# A nanobody against the helical face of an anti-sigma factor antagonist

One leucine stands out on this anti-sigma factor antagonist from Actinomycetota: it sits near the end of a helix, where the starting nanobody meets it with both loop and framework side chains. Around it lies a largely hydrophobic patch with polar edges. All structures and binding outcomes here are computed, and none has been tested at the bench.

Target sequence: MEIEVEEKEGYHVVAPVGELDVYTIPLFRKVVLKLEGERARDLILDLTRVTFIDSSGLGSLIETYQKVKAVDGELAYVIDNPRVLKILSLVNLDKVFRVFSNLGQALQDVGVTGGYVDEEFFSDLT

Starting nanobody: QVQLVETGGGLVQPGGSLRLSCTASGFTSSIYIMTWYRQAPGKQRELVAVILSTLGLTNYTDSVRGRFTISRDNTKNMVYLQMNSLKPEDTAVYYCNVLGDDSWGQGTQVTVSS

The predicted pose of the binder on its target:
Amino acid sequence: MEIEVEEKEGYHVVAPVGELDVYTIPLFRKVVLKLEGERARDLILDLTRVTFIDSSGLGSLIETYQKVKAVDGELAYVIDNPRVLKILSLVNLDKVFRVFSNLGQALQDVGVTGGYVDEEFFSDLT
Amino acid sequence: QVQLVETGGGLVQPGGSLRLSCTASGFTSSIYIMTWYRQAPGKQRELVAVILSTLGLTNYTDSVRGRFTISRDNTKNMVYLQMNSLKPEDTAVYYCNVLGDDSWGQGTQVTVSS
């Protein structure tokens, strides 16, 4: 329902709170469109306060990925919820998305090198 | 409301091949995950394969990886499951569905008899 946006170290950190689903996606899209209009290229989606995601919510994450990549931007996801991680691994999105377990890691690794999720962790979830 | 029709099941010998088809309509989003499930007698329905409607991403349960291929034809609103090197343990009713949708079709029977 609420979406927090903060600029940190050249990245816009977008943090939805609650459910990311067909009912809440219009707000999420509006925030992404506003950042696109401000020419923000580098985003971190902090999903640590997302409690539920449906197929529409997943679609919005993929849409954001495509928009950022279309302008050669950087996008990272912060996810510590096993249920959300399991959905990503279902379709191998964990092999496409840059996923970190906490915001501190995401900020460090996107600024220095490309980061990716520990694959051993994802394989244990399947 | 998503409408799903499975076809292409039948009786086949071990080592044989079948291609299952799923006609799907009524999507409310351009981004969705199509799934194939199967249910053998006395067993729970199990996920077999998934395909994301974009990005070319697929995944499979371990028991079918390398033998089954899920694919999509956007021009015909069709999702396919190509099943090769079939084994008796693949005998089941096969269902297609959209992830998160409660609607199920009648399925299509696949029987692999030795």

Numbering runs sequentially along each chain and follows no antibody scheme. The leucine is target Leu90, and the nanobody's Leu47, Val50, Asn59 and Leu99 gather around it. Every replacement is in the nanobody, and each mutant is built on and compared with the reference, meaning the best design so far.

## CDR1 and CDR2 over Ile62

Swapped into the reference, Ile31→Ala + Leu52→Trp is predicted to impair binding severely. Ile31 in CDR1 normally covers target Gly59 and Ile62, while Leu52 in CDR2 bridges target Ile62 and Leu93. The mutant cannot be docked reliably. Alanine may cover too little or tryptophan may need too much room, and the pair cannot tell us which.

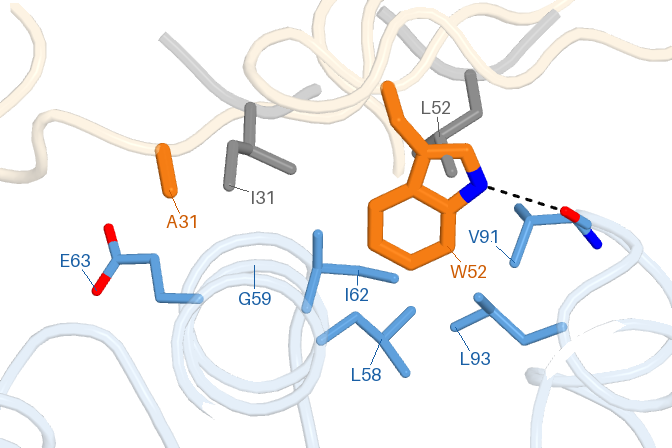
Ile31→Ala + Leu52→Trp near target Gly59, Ile62 and Leu93, with old side chains in gray, new ones in orange and target residues in blue. Here and below, any dashes link polar atoms that lie close in one sampled model; a bond that most other predictions lack is treated as absent in the text.

With Leu52→Ser, predicted affinity drops far below the reference. Serine only grazes target Ile62 and does not reach Leu93. Nanobody Ile31 also loses Ile62, although Leu55 picks up target Gln66. A small hydroxyl side chain is probably a poor filler for the space between two aliphatic residues.

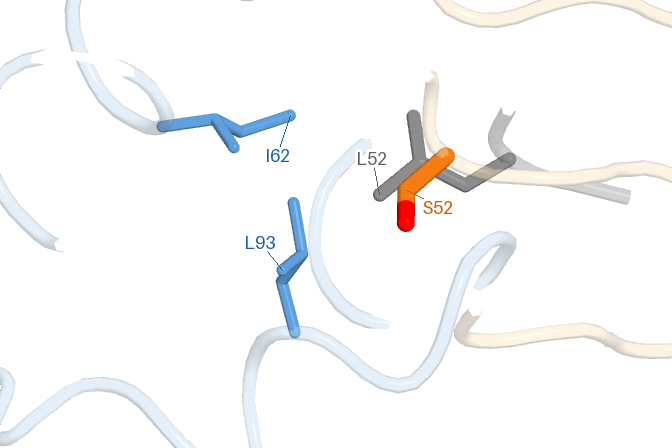
Leu52→Ser beside target Ile62 and Leu93.

For Ile31→Leu + Leu57→Gln, we'd expect much weaker binding than the reference's. Leu57 in CDR2 lies against target Leu93 and Val96, so glutamine brings an amide to a greasy surface, while leucine changes the branching over Gly59 and Ile62. Either could be responsible, and no dependable complex emerges.

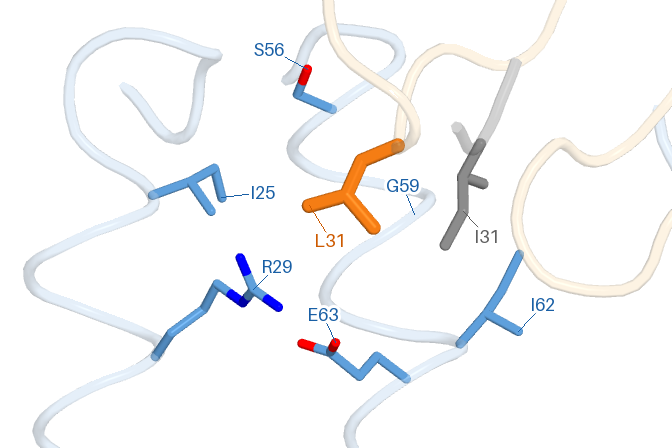
Ile31→Leu with target residues including Gly59, Ile62 and Glu63.

## Around Val91, Gln66 and Leu90

For Ile33→Leu, predicted affinity falls. Ile33 in CDR1 rests on target Val91. Leucine keeps that contact, adds Leu58 and makes a backbone hydrogen bond to Ser55, while neighbouring Tyr32 engages target Ser55 and Ser56. But the nanobody shifts, pulling Ile31 off Gly59 and Ile62 and breaking the bond from Thr54 to target Gln66. The new contacts apparently do not pay for the old ones.

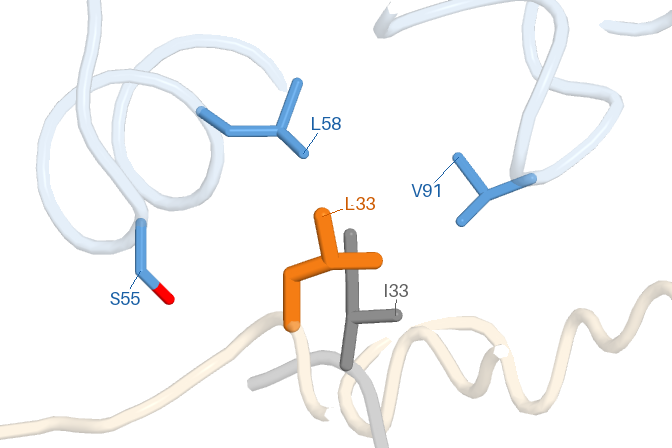
Ile33→Leu beside target Ser55, Leu58 and Val91.

Introducing Thr54→Leu sharply impairs predicted binding. The CDR2 threonine hydrogen-bonds to target Gln66, which leucine merely brushes, and nanobody Leu57 trades target Val96 for Val91. The cost could come from the missing hydroxyl or from fitting a longer side chain at this edge.

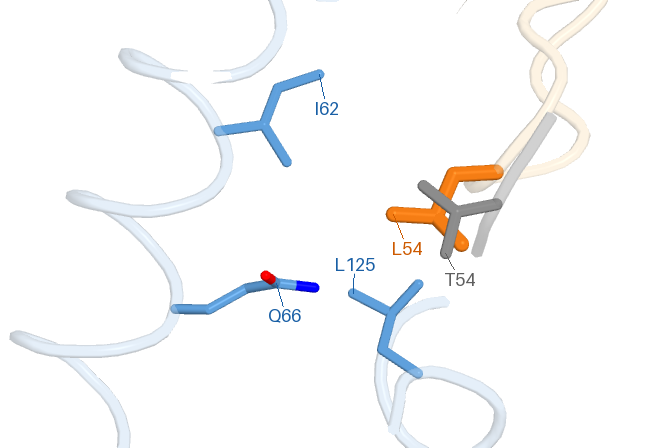
Thr54→Leu near target Ile62 and Gln66.

The Leu99→Met mutant matches the reference in predicted affinity, more or less. Methionine at this CDR3 position leans on target Leu90 as leucine does, though nanobody Val50 loses its own contact there. One flexible hydrophobe seems able to stand in for another, but the replacement is not kept.

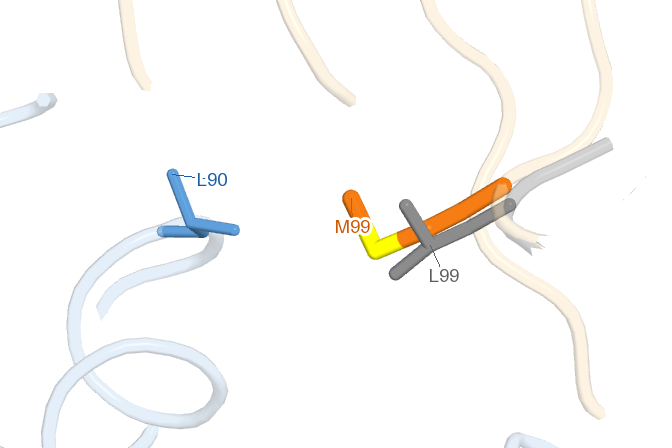
Leu99→Met against target Leu90.

We'd expect Ile31→Ala + Leu52→Ser to bind more weakly than the reference. Alanine holds no lasting contact where Ile31 covered target Gly59 and Ile62, and serine again only skims Ile62. Nanobody Leu55 gains Gln66 and Val50 loses Leu90. Curiously, the penalty is milder than for Ser52 alone, which the contacts do not explain.

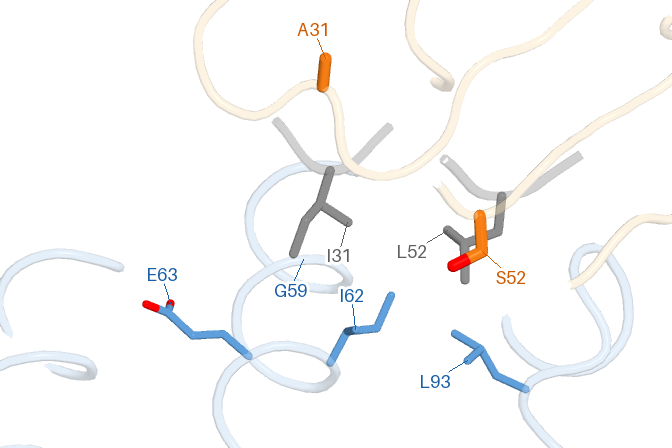
Ile31→Ala + Leu52→Ser with target Gly59, Ile62, Glu63 and Leu93.

## The backbone at Ser89 and Leu90

For Asn59→Leu, predicted affinity falls steeply. Asn59 in CDR2 hydrogen-bonds to the backbone of target Ser89 and Leu90 and nestles against Leu90 and Asn92. Leucine is similar in size but cannot make those bonds, and the model finds no convincing placement for the nanobody. The last turn of a helix leaves carbonyls wanting partners, which is probably why an amide suits this spot.

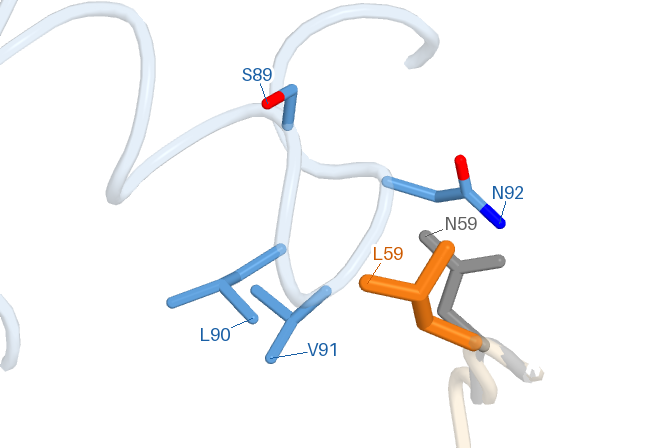
Asn59→Leu laid onto the reference pose, beside target Ser89, Leu90 and Asn92.

Put into the reference, Asn59→Ile + Leu99→Gln greatly weakens predicted binding, and the docking is again uncertain. Isoleucine cannot bond to the target backbone, while glutamine makes the CDR3 contact with Leu90 polar. The change at 59 might be enough by itself, so we learn little about Gln99.

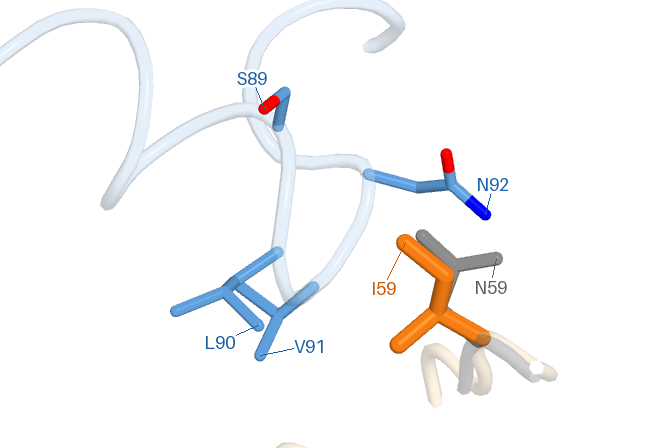
Asn59→Ile superposed on the reference pose, with target Ser89, Leu90 and Asn92.

With Ile31→Leu + Asn59→Ile, computed affinity is far lower than the reference's. The pair reshapes the side chain over target Gly59 and Ile62 and removes the amide at Ser89 and Leu90, leaving no trustworthy pose. Loss of that amide is the common thread with the preceding two mutants, though Leu31 may contribute.

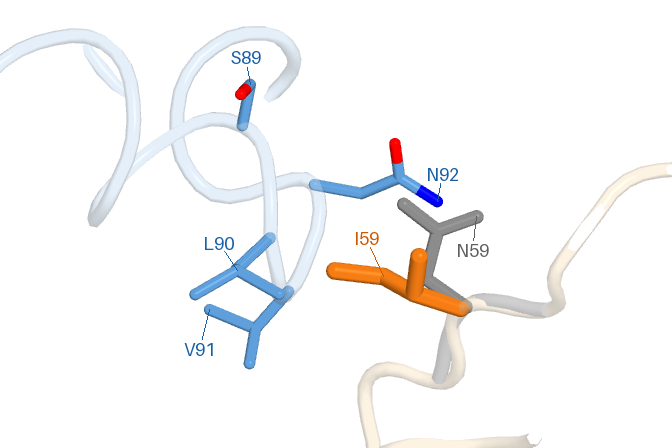
Asn59→Ile placed in the reference pose, next to target Ser89, Leu90, Val91 and Asn92.

## The surface between Ile62 and Asn92

For Leu52→Met, we'd expect far weaker binding than the reference's. Leucine spans target Ile62 and Leu93, whereas with methionine the model does not settle on a complex. Since serine also fares badly on its own, I infer that this position needs both hydrophobic bulk and leucine's compact, forked shape.

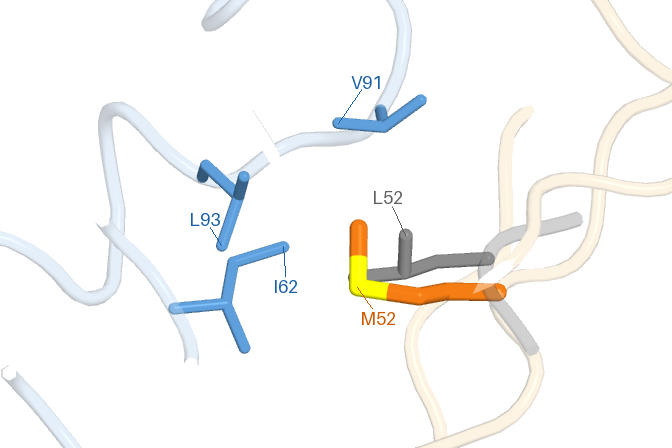
Leu52→Met among target Ile62, Val91 and Leu93.

For Ile33→Val + Leu52→Phe, predicted affinity falls a long way. Valine shortens the side chain on target Val91, and phenylalanine brings a rigid ring between Ile62 and Leu93. No reliable arrangement results. That fits a tight shape requirement at 52, but Val33 cannot be cleared of blame.

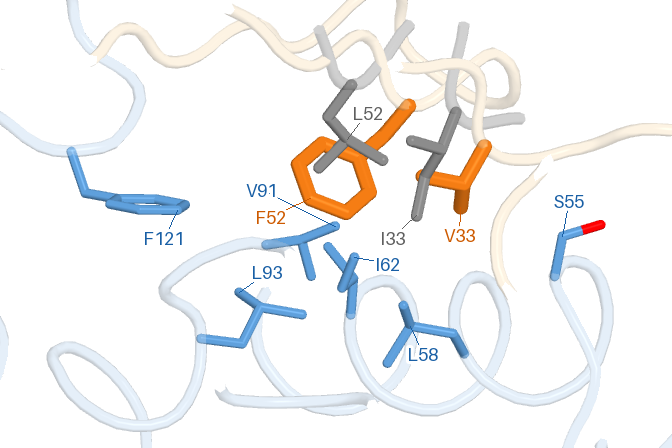
Ile33→Val + Leu52→Phe with target Leu58, Ile62, Val91 and Leu93.

Swapping in Ile31→Leu + Thr58→Ala impairs predicted binding. The nanobody adopts a different pose, with Leu31 on target Ile25, Arg29 and Ser56 instead of Gly59 and Ile62. Position 58 in CDR2 loses its backbone hydrogen bond to target Asn92 and drifts to the fringe of Asp124 and Leu125. Alanine retains the backbone atoms for that bond, so the loss presumably reflects the move, which either replacement could trigger.

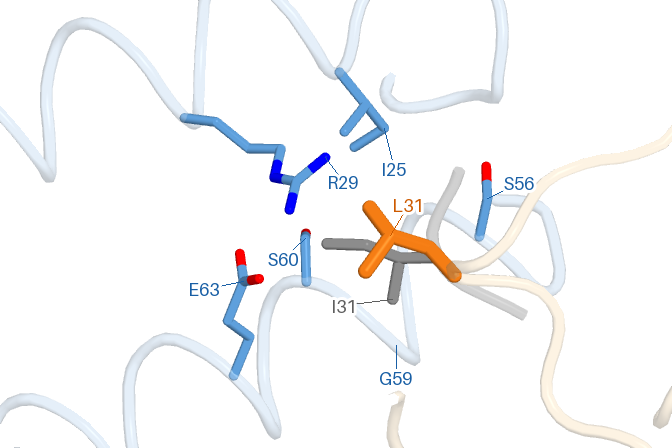
Ile31→Leu with the old nanobody laid onto the new pose, near target Ile25, Arg29 and Ser56.

## CDR2 and CDR3 across the site

With Thr54→Val + Leu99→Tyr, predicted affinity increases, and this mutant becomes the reference. Valine gives up the hydrogen bond to target Gln66 and only lightly touches Gln66 and Ile62. Tyrosine takes over the contact with Leu90. Nanobody Asn59 loses its packing against Leu90 and Asn92 but keeps its bonds to the target backbone.

The contacts offer no clear reason for the gain, and neither replacement can claim it alone. Still, the Gln66 bond is evidently dispensable in this setting. Valine is nearly threonine's shape, which suggests that the earlier trouble with Leu54 was one of fit.

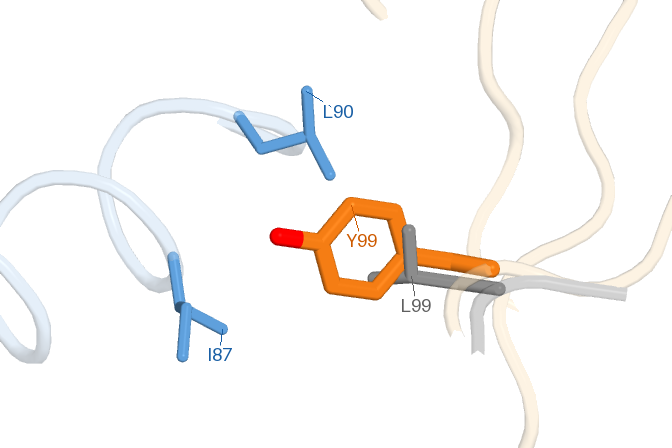
Leu99→Tyr beside target Ile87 and Leu90.

We'd expect Leu57→Met + Asn59→Leu to bind much more weakly than the new reference. Methionine alters the contact with target Leu93 and Val96, and leucine again removes the bonds to the Ser89 and Leu90 backbone. The model cannot place this nanobody with any assurance. Leu59 did the same unaided on the starting design, so Met57 is hard to judge.

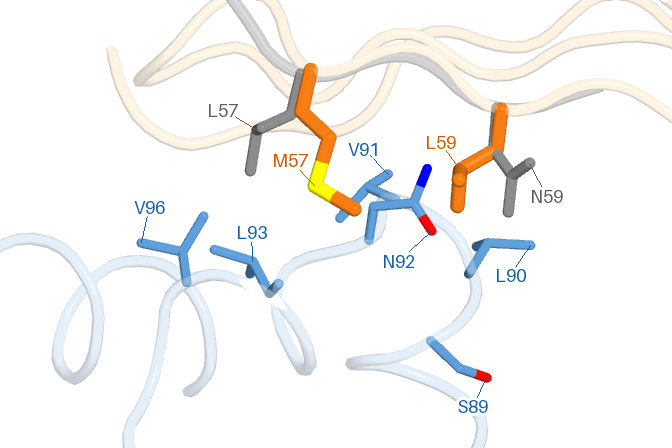
Leu57→Met + Asn59→Leu laid onto the reference pose, with target Ser89, Leu90, Leu93 and Val96.

For Ile31→Thr + Val50→Tyr, predicted affinity falls sharply, and no credible binding mode remains. In this reference Ile31 covers target Gly59, Ile62 and Glu63, and Val50 in CDR2 tucks against Leu90 and Val91. Threonine offers less nonpolar surface, while tyrosine may be too large for valine's place.

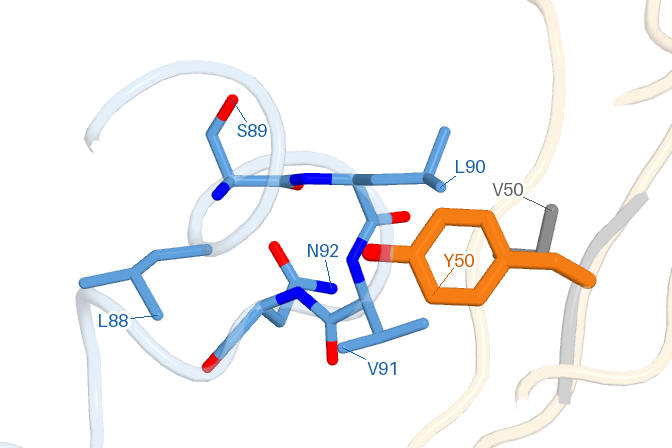
Ile31→Thr + Val50→Tyr, shown at position 50 in the reference pose near target Leu90, Val91 and Asn92.

Added to the reference, Val54→Leu + Thr58→Tyr badly impairs predicted binding. Leu54 now presses on target Ile62, which valine only skimmed, and Tyr58 keeps the backbone bond to Asn92. The pose shifts: nanobody Leu55 gains Ile62 and Tyr99 gains Ile87, but Ile31 loses Ile62. Leucine at 54 is the likelier culprit given its earlier showing, though tyrosine may share the cost.

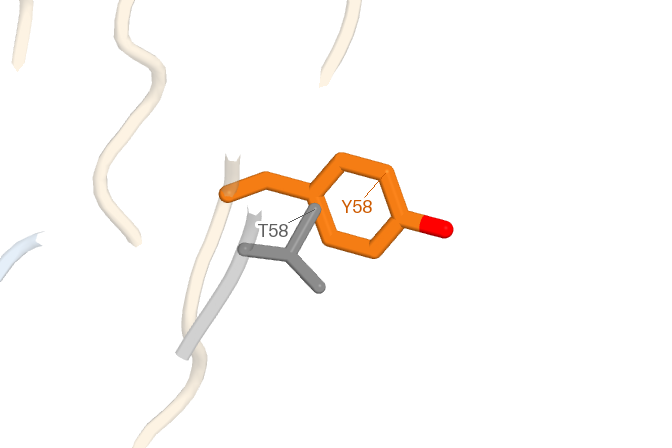
Thr58→Tyr, with no target residue close enough to be drawn.

The Thr58→Val + Tyr99→Phe mutant has a predicted affinity about level with the reference, and is not carried forward. Val58 preserves the backbone bond to target Asn92. Phenylalanine contacts Ile87 as well as Leu90, and nanobody Asn59 returns to Asn92. Unless the two effects cancel, neither hydroxyl seems to matter much.

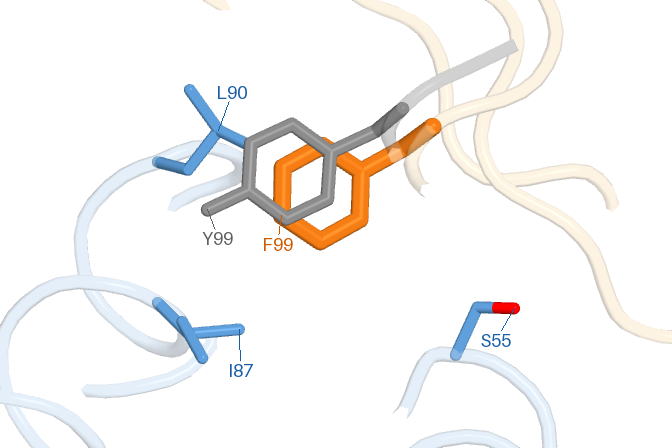
Tyr99→Phe with target Ser55, Ile87 and Leu90.

For Tyr99→Ile, we'd expect stronger binding than the reference's, and the replacement is kept. Isoleucine rests on target Ile87 where tyrosine rested on Leu90, and nanobody Val54 settles against Gln66. Val50 loses Leu90, and Asn59 loses its bond to Ser89 while keeping the one to Leu90. A compact, β-branched side chain may simply seat CDR3 better, since reaching Ile87 brought no net gain in the Phe99 mutant.

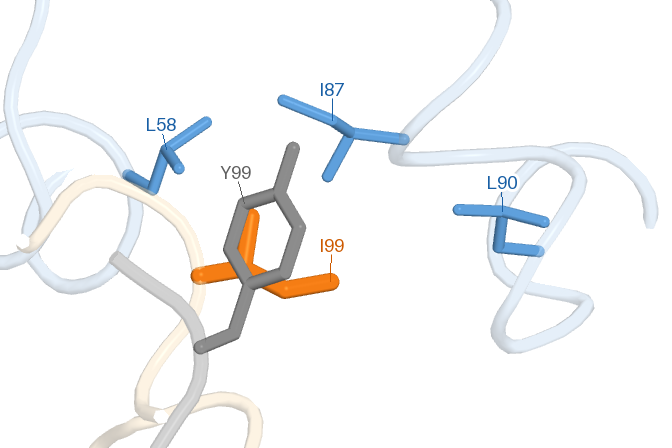
Tyr99→Ile beside target Leu58, Ile87 and Leu90.

## The interface as a whole

The best design carries Thr54→Val + Leu99→Ile relative to the start. It is predicted to bind far better, with a confidently modelled interface that also places nanobody Leu55 against target Tyr65 and joins Gly100 to target Ser55 by a backbone-to-backbone hydrogen bond.

Final nanobody: QVQLVETGGGLVQPGGSLRLSCTASGFTSSIYIMTWYRQAPGKQRELVAVILSVLGLTNYTDSVRGRFTISRDNTKNMVYLQMNSLKPEDTAVYYCNVIGDDSWGQGTQVTVSS

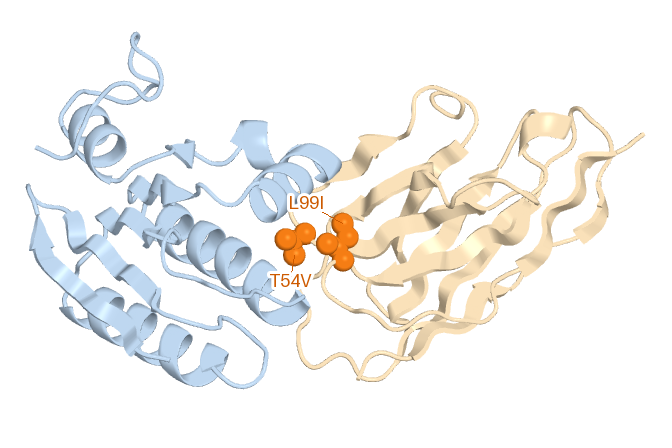
The whole final complex, with the target pale blue, the nanobody pale orange and side chains that differ from the start as orange spheres.

The predictions favor compact aliphatic side chains across this face: Leu52 between target Ile62 and Leu93, Ile33 and Val50 on Val91, Ile31 over Gly59, Ile62 and Glu63, and Leu57 on Leu93. The case is firmest for 52 and 33, as the others were only changed in pairs. They also favor an amide at nanobody position 59 to bond with the target's Leu90 backbone, and a backbone at 58 placed to meet Asn92.

At the edges, the models prefer a short, β-branched residue at 54 beside target Gln66 and a hydrophobe at 99, where several are tolerated and isoleucine against Ile87 does best. They argue against aliphatic replacements for Asn59, against smaller, unbranched or aromatic substitutes for Leu52, against leucine at 54, and against new contacts won by sliding Ile31 off target Ile62.